# Redesigning a nanobody against an MmcQ-like protein

The target is an MmcQ-like protein from Bacteroidota.

Target sequence: MDIGFFREYCLSKAGTSEETPFDANTLCFKVGGKIFAIIDIELFESVNLKCEPEYAVELREQYSAIVPGFHMNKKHWNTVTFNKGLSDRFVLELVDHSYNLVFQSLPKKVKGTISLS

Starting nanobody, numbered sequentially rather than by an antibody scheme: EVQLVESGGGLVQPGGSLRLSCAASGFKNKDGGMAWFRQAPGKEREGVSGISPFLEEEYYADSVKGRFTISSDNAKNTVYLQMNSLRPEDTAVYYCARANSPFSADLDEGDYDYWGKGTLVTVSS

The predicted pose of the binder on its target:
């Protein structure tokens, strides 16, 4: 997984933005102002992604590359390690899953604004 | 340095409501994760609700979903727990807790670094 490609993939989604709210190294991708993906720019070894709780448990059981989200709510967030047995396509599907969860949690008015852009 | 002061506990009848407050000082400019825990007599302390203002996420134990609401007023550096439809099993000492991580809102007490002294809630007829 290339960081430039990963960044562009995240930003290609409707209503997205990026911030470094804690330090210059922690990059957060947002939809409608809410975070759906978090990476370390310098290391770029993994991404923190939101996940449905039951699916998160299944993924962790199935893939060593997927563990409970470090420094996150462990029921709803995974840490997904790049280049550890997961295809880039599958990692991007997990990004989509996270984006959709966060998008659906947005206020109806905000979702409508993003859909019309 | 960091201080967490709970208030709003008391005696209430079943079906009643209470609002707990947790006033924080010391780290109010670092939006850390906050949570409420409770410990009933003879039981282990359990997570009730957590909030991450930074992720804009709130989490609840299954036993309190739909009855309790966690919220934050960052201007006042205060977290609230609105408890509605109270039951006798909600009787416990309620603790406010804060994590150093700005993302944490987990209901695992091991993730929290700072704790208040607690406020007693008694639900009895």
């Amino acid at each position: 997984m290339d960081i430039g490609f990963f960044r562009e993939y995240c930003l290609s989604k409707a209503g997205t933005s990026e911030e470094t709210p804690f330090d210059a190294n922690t990059l957060c991708f947002k939809v409608g102002g809410k975070i759906f993906a978090i990476i370390d720019i310098e290391l770029f070894e993994s991404v923190n992604l939101k996940c449905e709780p039951e699916y998160a448990v299944e993924l962790r059981e199935q893939y060593s590359a997927i563990v409970p989200g470090f420094h996150m709510n462990k029921k709803h967030w995974n840490t997904v390690t790049f280049n550890k047995g997961l295809s880039d396509r599958f990692v991007l599907e997990l990004v989509d899953h996270s984006y959709n969860l966060v998008f659906q949690s947005l206020p109806k008015k905000v979702k409508g604004t993003i859909s019309l852009s | 340095e960091v201080q967490l002061v709970e208030s709003g506990g008391g005696l209430v009848q079943p079906g009643g409501s209470l609002r707990l407050s947790c006033a924080a000082s010391g780290f109010k400019n670092k939006d850390g994760g906050m949570a409420w825990f409770r410990q009933a007599p003879g039981k282990e302390r359990e997570g009730v609700s957590g909030i991450s203002p930074f992720l804009e996420e709130e989490y609840y134990a299954d036993s309190v979903k739909g009855r309790f609401t966690i919220s934050s007023d960052n201007a006042k550096n205060t977290v609230y727990l609105q408890m509605n439809s109270l039951r006798p099993e909600d009787t416990a000492v309620y603790y406010c807790a804060r994590a150093n991580s700005p993302f944490s809102a987990d209901l695992d007490e091991g993730d929290y670094d700072y704790w208040g002294k607690g406020t007693l809630v008694t639900v009895s007829s």

All the structures and effects on binding described here are computer predictions, not laboratory measurements.

## 1. L55M

The first candidate makes the change L55M in the binder's CDR2 loop and ranks about the same as the start. Methionine is a longer, more flexible hydrophobic side chain than leucine, but neither design can be placed reliably on the target, so there are no contacts to compare. Leu55 stays.

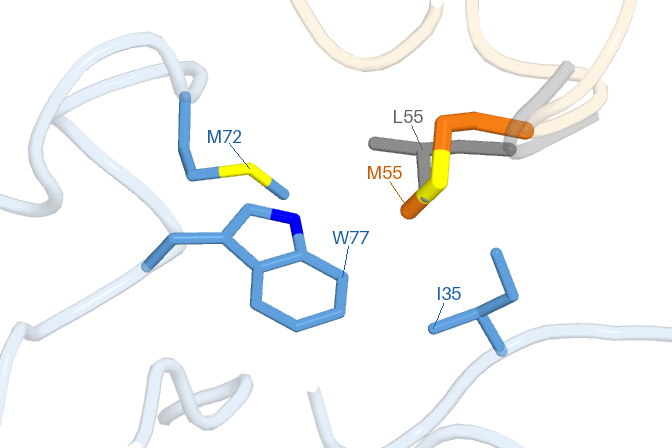
L55M beside target Ile35, Met72 and Trp77, with the old side chain in gray, the new one in orange and target residues in blue. In every panel, a dashed line is a polar contact in that particular model; the text counts only contacts that most of the models share.

## 2. F54I

One position earlier, F54I is predicted to strengthen binding. The nanobody now takes up a credible position, with its Ile54 resting against Pro21 in a target loop. A compact, branched side chain may fit there more easily than a phenyl ring, although the start offers no dependable structure for comparison. This becomes the best design so far.

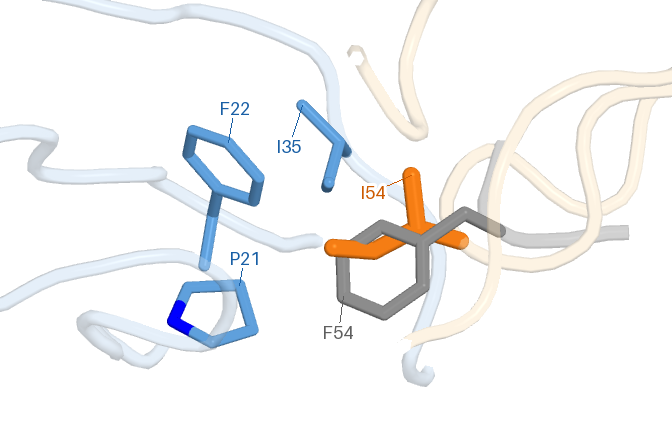
F54I with target Pro21, Phe22 and Ile35.

## 3. S101Y, A105G and D111E

Changing CDR3 with S101Y, A105G and D111E brings a predicted gain. The binder's Ser101 only grazes target His71, whereas Tyr101 lays its ring against both His71 and Phe22. Glu111 keeps the salt bridge that Asp111 makes to target Lys74 and, with its extra carbon of reach, adds a hydrogen bond to His71. Gly105, like the alanine it replaces, just brushes target Asn73. Over in CDR2, Glu57 gains packing against target Lys50.

The larger ring and the longer acid are both plausible contributors, but their effects cannot be separated. All three changes are carried forward.

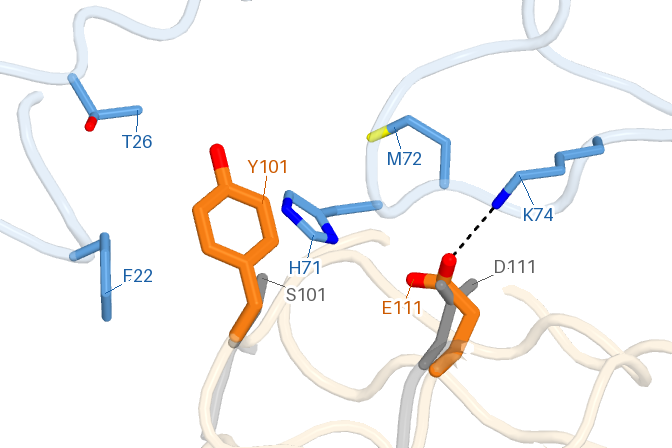
S101Y and D111E with target Phe22, His71 and Lys74.

## 4. F103L and S104A

Pairing F103L with S104A in CDR3 gives a large predicted loss. The binder's Phe103 spans a mostly hydrophobic target patch of Phe22, Thr26, Cys28, Ile38 and Met72, and the smaller leucine no longer reaches Thr26 or Cys28. Ser104 shares a backbone-to-backbone hydrogen bond with target His71, which Ala104 hardly meets. That bond does not use the serine hydroxyl, so its loss suggests that the loop shifts.

Packing also disappears between binder Ile54, Glu57 and Asp106 and target Pro21, Lys50 and Lys74, respectively. Neither change is kept.

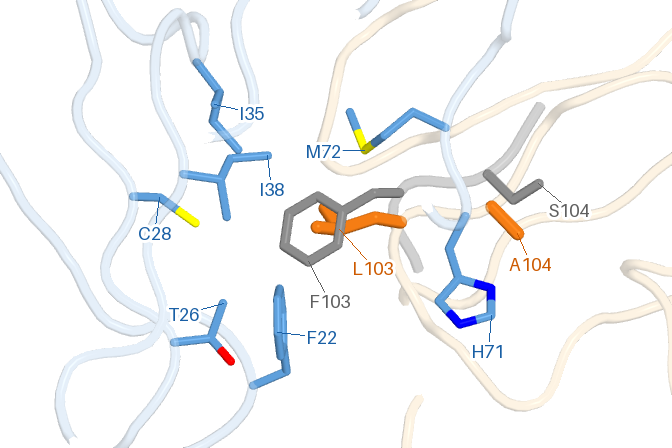
F103L and S104A among target Phe22, Thr26, Cys28, Ile38, His71 and Met72.

## 5. L55V, E57I and G105L

This candidate combines L55V, E57I and G105L, and it ranks far worse. In the best design so far, binder Leu55 nestles against target Ile35, Met72 and Trp77, while Glu57 forms a salt bridge with target Lys50 and a hydrogen bond to Trp77. Valine has less reach, isoleucine can make neither polar interaction, and leucine adds bulk beside target Asn73. Any of these could matter, but the candidate has no trustworthy placement to examine and is dropped.

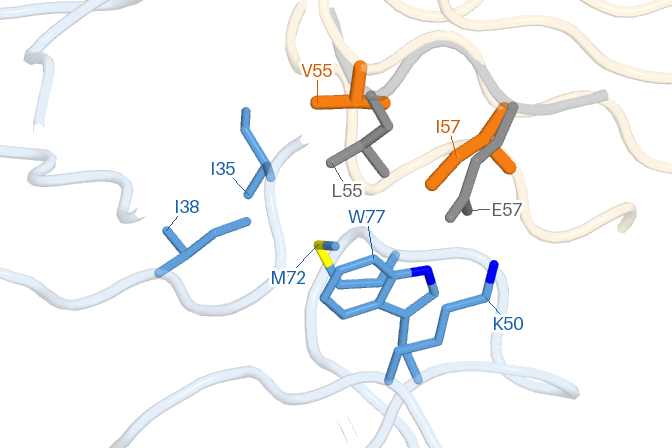
L55V and E57I laid onto the earlier design's pose, with target Ile35, Lys50, Met72 and Trp77.

## 6. I54M and L55V

Together, I54M and L55V are predicted to weaken binding. Binder Met54 still lies against target Pro21, but Val55 keeps only target Trp77 and lets go of Ile35 and Met72. The binder's Phe103 picks up Ile35, apparently without making up the difference. The contacts point to the shorter valine as the likelier cause. Ile54 and Leu55 remain.

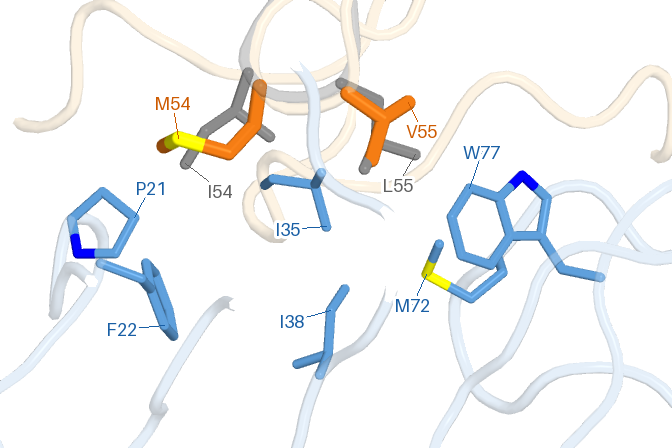
I54M and L55V with target Pro21, Ile35, Met72 and Trp77.

## 7. F103L

On its own, F103L ranks worse than the best design so far. Binder Leu103 holds on to target Phe22 and Ile38 but gives up Thr26, Cys28 and Met72, while binder Ile54 gains contact with Phe22. Being hydrophobic seems insufficient here: the broad, flat ring covers more of the patch. The predicted loss is smaller than in candidate 4, suggesting that S104A adds to the harm in that pairing. Phe103 is retained.

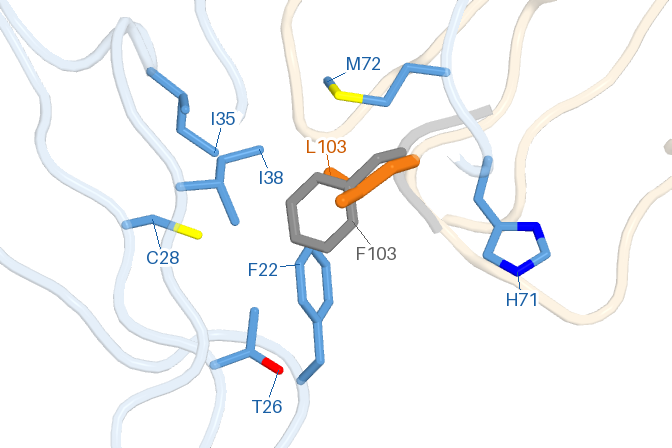
F103L with target Phe22, Thr26, Cys28, Ile38 and Met72.

## 8. Y59F, Y101N and F103M

With Y59F, Y101N and F103M, predicted binding weakens sharply. Before the changes, binder Tyr59 sits against target Asn73 and His76 and hydrogen-bonds to Trp77. Phenylalanine removes its hydroxyl, and the other changes strip CDR3 of the rings that cover target His71 and the patch around Ile38. No reliable complex emerges, so the blame cannot be divided, and all three are discarded.

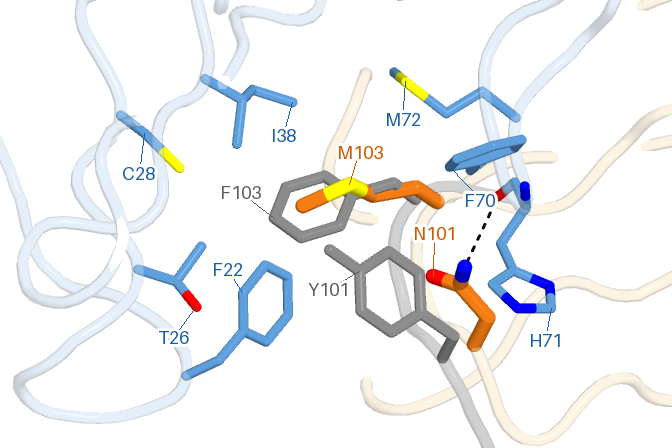
Y101N and F103M with target Phe22, Ile38, His71 and Met72.

## 9. L55V

Made alone, L55V produces a large predicted loss. As in candidate 6, binder Val55 touches target Trp77 but not Ile35 or Met72. Binder Glu57 also loses its packing against target Lys50, and Phe103 parts from target Phe22.

Valine is a carbon shorter than leucine and branches closer to the backbone, so it probably cannot fill this hydrophobic site. The milder loss in candidate 6 hints that Met54 partly compensates there. Leu55 stays.

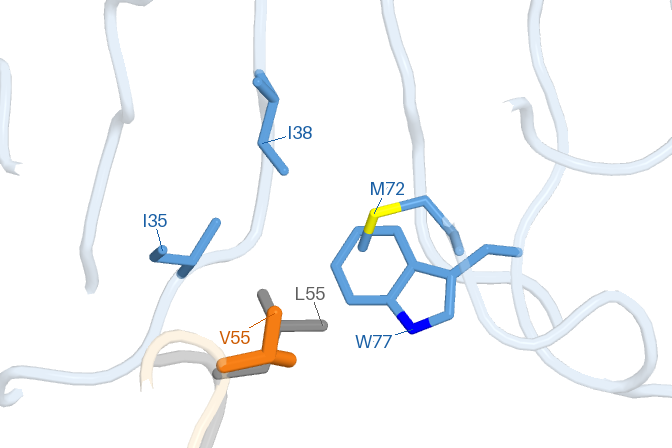
L55V with target Ile35, Ile38, Met72 and Trp77.

## 10. N29V and G110K

Combining N29V in CDR1 with G110K in CDR3 is predicted to strengthen binding. The contacts do not explain why. Binder Asn29 only skims target Phe22, neither Val29 nor Lys110 makes a lasting contact with the target, and binder Phe103 even loses its packing against Phe22. An indirect effect on loop shape is possible, but that is conjecture. Both changes join the best design so far.

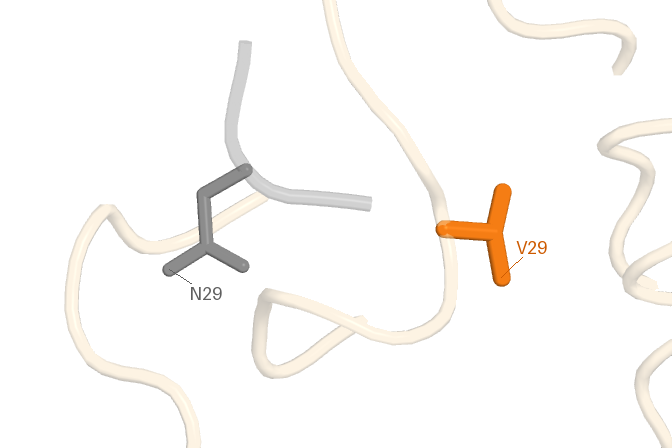
N29V with the old binder laid onto the new pose and no target residue near enough to draw.

## 11. L55I and F103V

A candidate carrying L55I and F103V ranks far worse. It has no dependable position on the target, and both changes fall on hydrophobic residues that meet target Met72. Isoleucine matches leucine in size but branches earlier, while valine is much smaller than phenylalanine. A poorer fit would agree with candidates 7 and 9, although L55I is not isolated here. Neither is adopted.

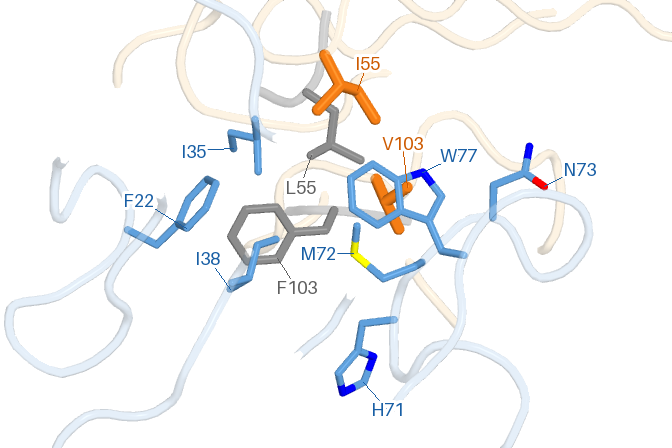
L55I and F103V with target Ile35, Ile38, Met72 and Trp77.

## 12. P102T, F103S and D106K

The CDR3 changes P102T, F103S and D106K bring a steep predicted loss. In the best design so far, binder Pro102 leans on target Phe22, and Asp106 lies against target Asn73 and Lys74, hydrogen-bonding to the latter's backbone. The changes remove proline's rigidity, trade the Phe103 ring for a small polar group and put a positive charge near Lys74. These are only possible causes, since the candidate's placement is uncertain. It is set aside.

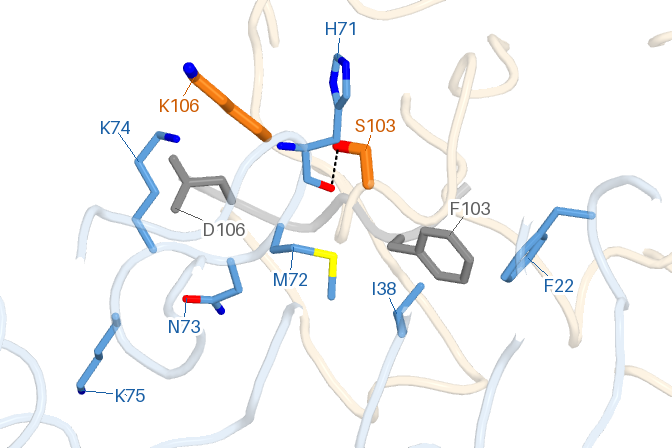
F103S and D106K with target Ile38, Met72, Asn73 and Lys74.

## 13. F103Y, D106E and E111D

Next come F103Y, D106E and E111D, which are predicted to weaken binding greatly. Each is chemically conservative, yet no convincing complex remains. Tyrosine may push a hydroxyl into the hydrophobic patch, Glu106 may overshoot the backbone of target Lys74, and Asp111 may fall short of target His71. Their separate effects are unknown, and none is kept.

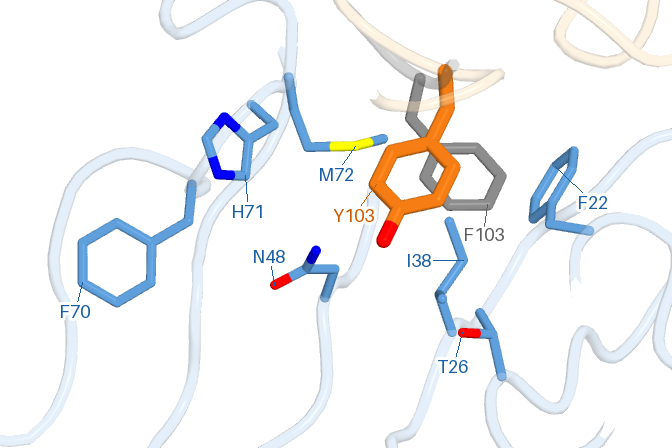
F103Y with target Thr26, Ile38, Asn48, Phe70 and Met72.

## 14. F103L and S104A

F103L and S104A return, now on the design carrying Val29 and Lys110, and again rank far worse. Binder Leu103 meets target Phe22 and Ile38 but misses Thr26, Cys28 and Met72, and Ala104 lacks the backbone bond to target His71. The backbone of binder Gly105 gains a hydrogen bond to target Asn73, but CDR2 loosens: Glu57 stops packing against target Lys50, and Tyr59 loses target His76 and its hydrogen bond to Trp77. The pair is dropped again.

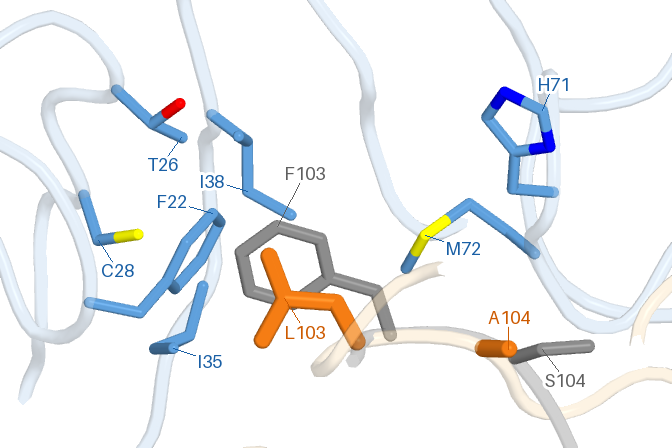
F103L and S104A with target Thr26, Cys28, Ile38, His71 and Met72.

## 15. G105I

The single change G105I gives a large predicted loss. Locally, contacts increase: binder Ile105 presses against target Asn73, which glycine scarcely reaches. Binder Ile54 and Phe103 both gain target Phe22, and Ser104 adds a hydrogen bond to the backbone of target His71.

However, binder Glu57 and Tyr59 lose the same contacts as in candidate 14. A bulky, less flexible residue at 105 may reshape CDR3 and shift CDR2 out of place, so a closer fit in one spot costs more elsewhere. Gly105 stays.

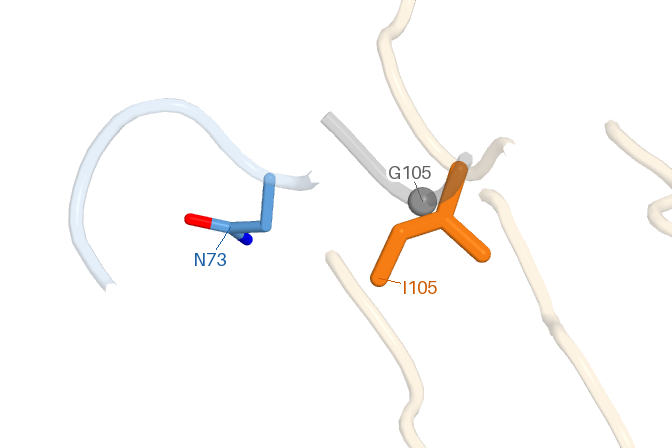
G105I beside target Asn73.

## 16. Y101N and G105Q

With Y101N and G105Q, the design ranks far worse. Asparagine removes the ring that rests on target His71, and glutamine adds bulk next to target Asn73. Crowding would fit candidates 5 and 15, but without a reliable structure, neither change can be singled out. Both are rejected.

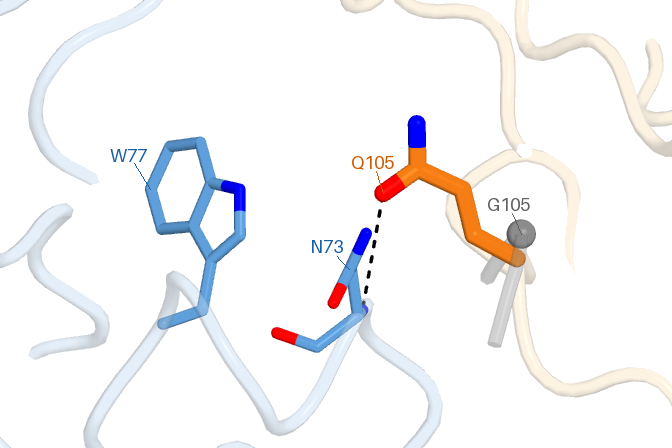
G105Q with target Asn73 and Trp77.

## The final design

The best design overall is candidate 10, which carries N29V, F54I, S101Y, A105G, G110K and D111E. It ranks far better than the start, and its interface is predicted with moderate confidence.

Final sequence: EVQLVESGGGLVQPGGSLRLSCAASGFKVKDGGMAWFRQAPGKEREGVSGISPILEEEYYADSVKGRFTISSDNAKNTVYLQMNSLRPEDTAVYYCARANYPFSGDLDEKEYDYWGKGTLVTVSS

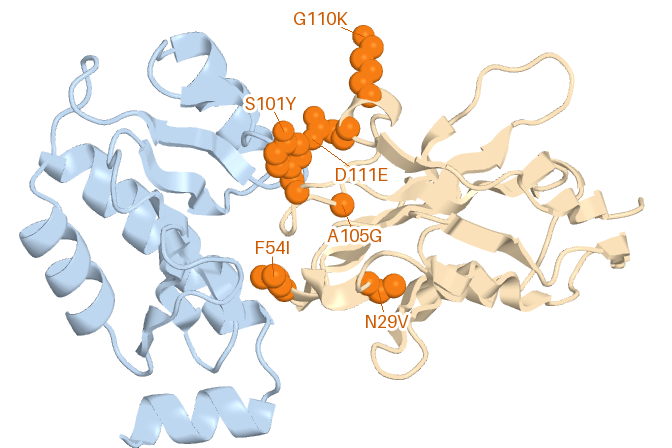
The whole final complex, with the target in pale blue, the binder in pale orange and side chains that differ from the start as orange spheres.

## What this target wants from a binder

The predictions favor hydrophobic anchors of a particular size and shape: binder Leu55 against target Ile35, Met72 and Trp77, and binder Phe103 across target Thr26, Cys28, Ile38 and Met72. Shrinking either one alone weakens predicted binding.

Around these, they favor acids facing the target's lysines, with Glu57 at Lys50 and Asp106 and Glu111 at Lys74. Binder Tyr59 and Tyr101 supply rings against target His76 and His71, Pro102 meets target Phe22, and Ser104 pairs backbones with His71. These preferences are less certain because they come from combined changes. At binder position 54, isoleucine is preferred to phenylalanine, while the predicted gain from Val29 with Lys110 remains unexplained.

The predictions argue against smaller side chains at binder positions 55 and 103, bulk in place of Gly105, and new CDR3 contacts that come at the expense of those made by Glu57 and Tyr59.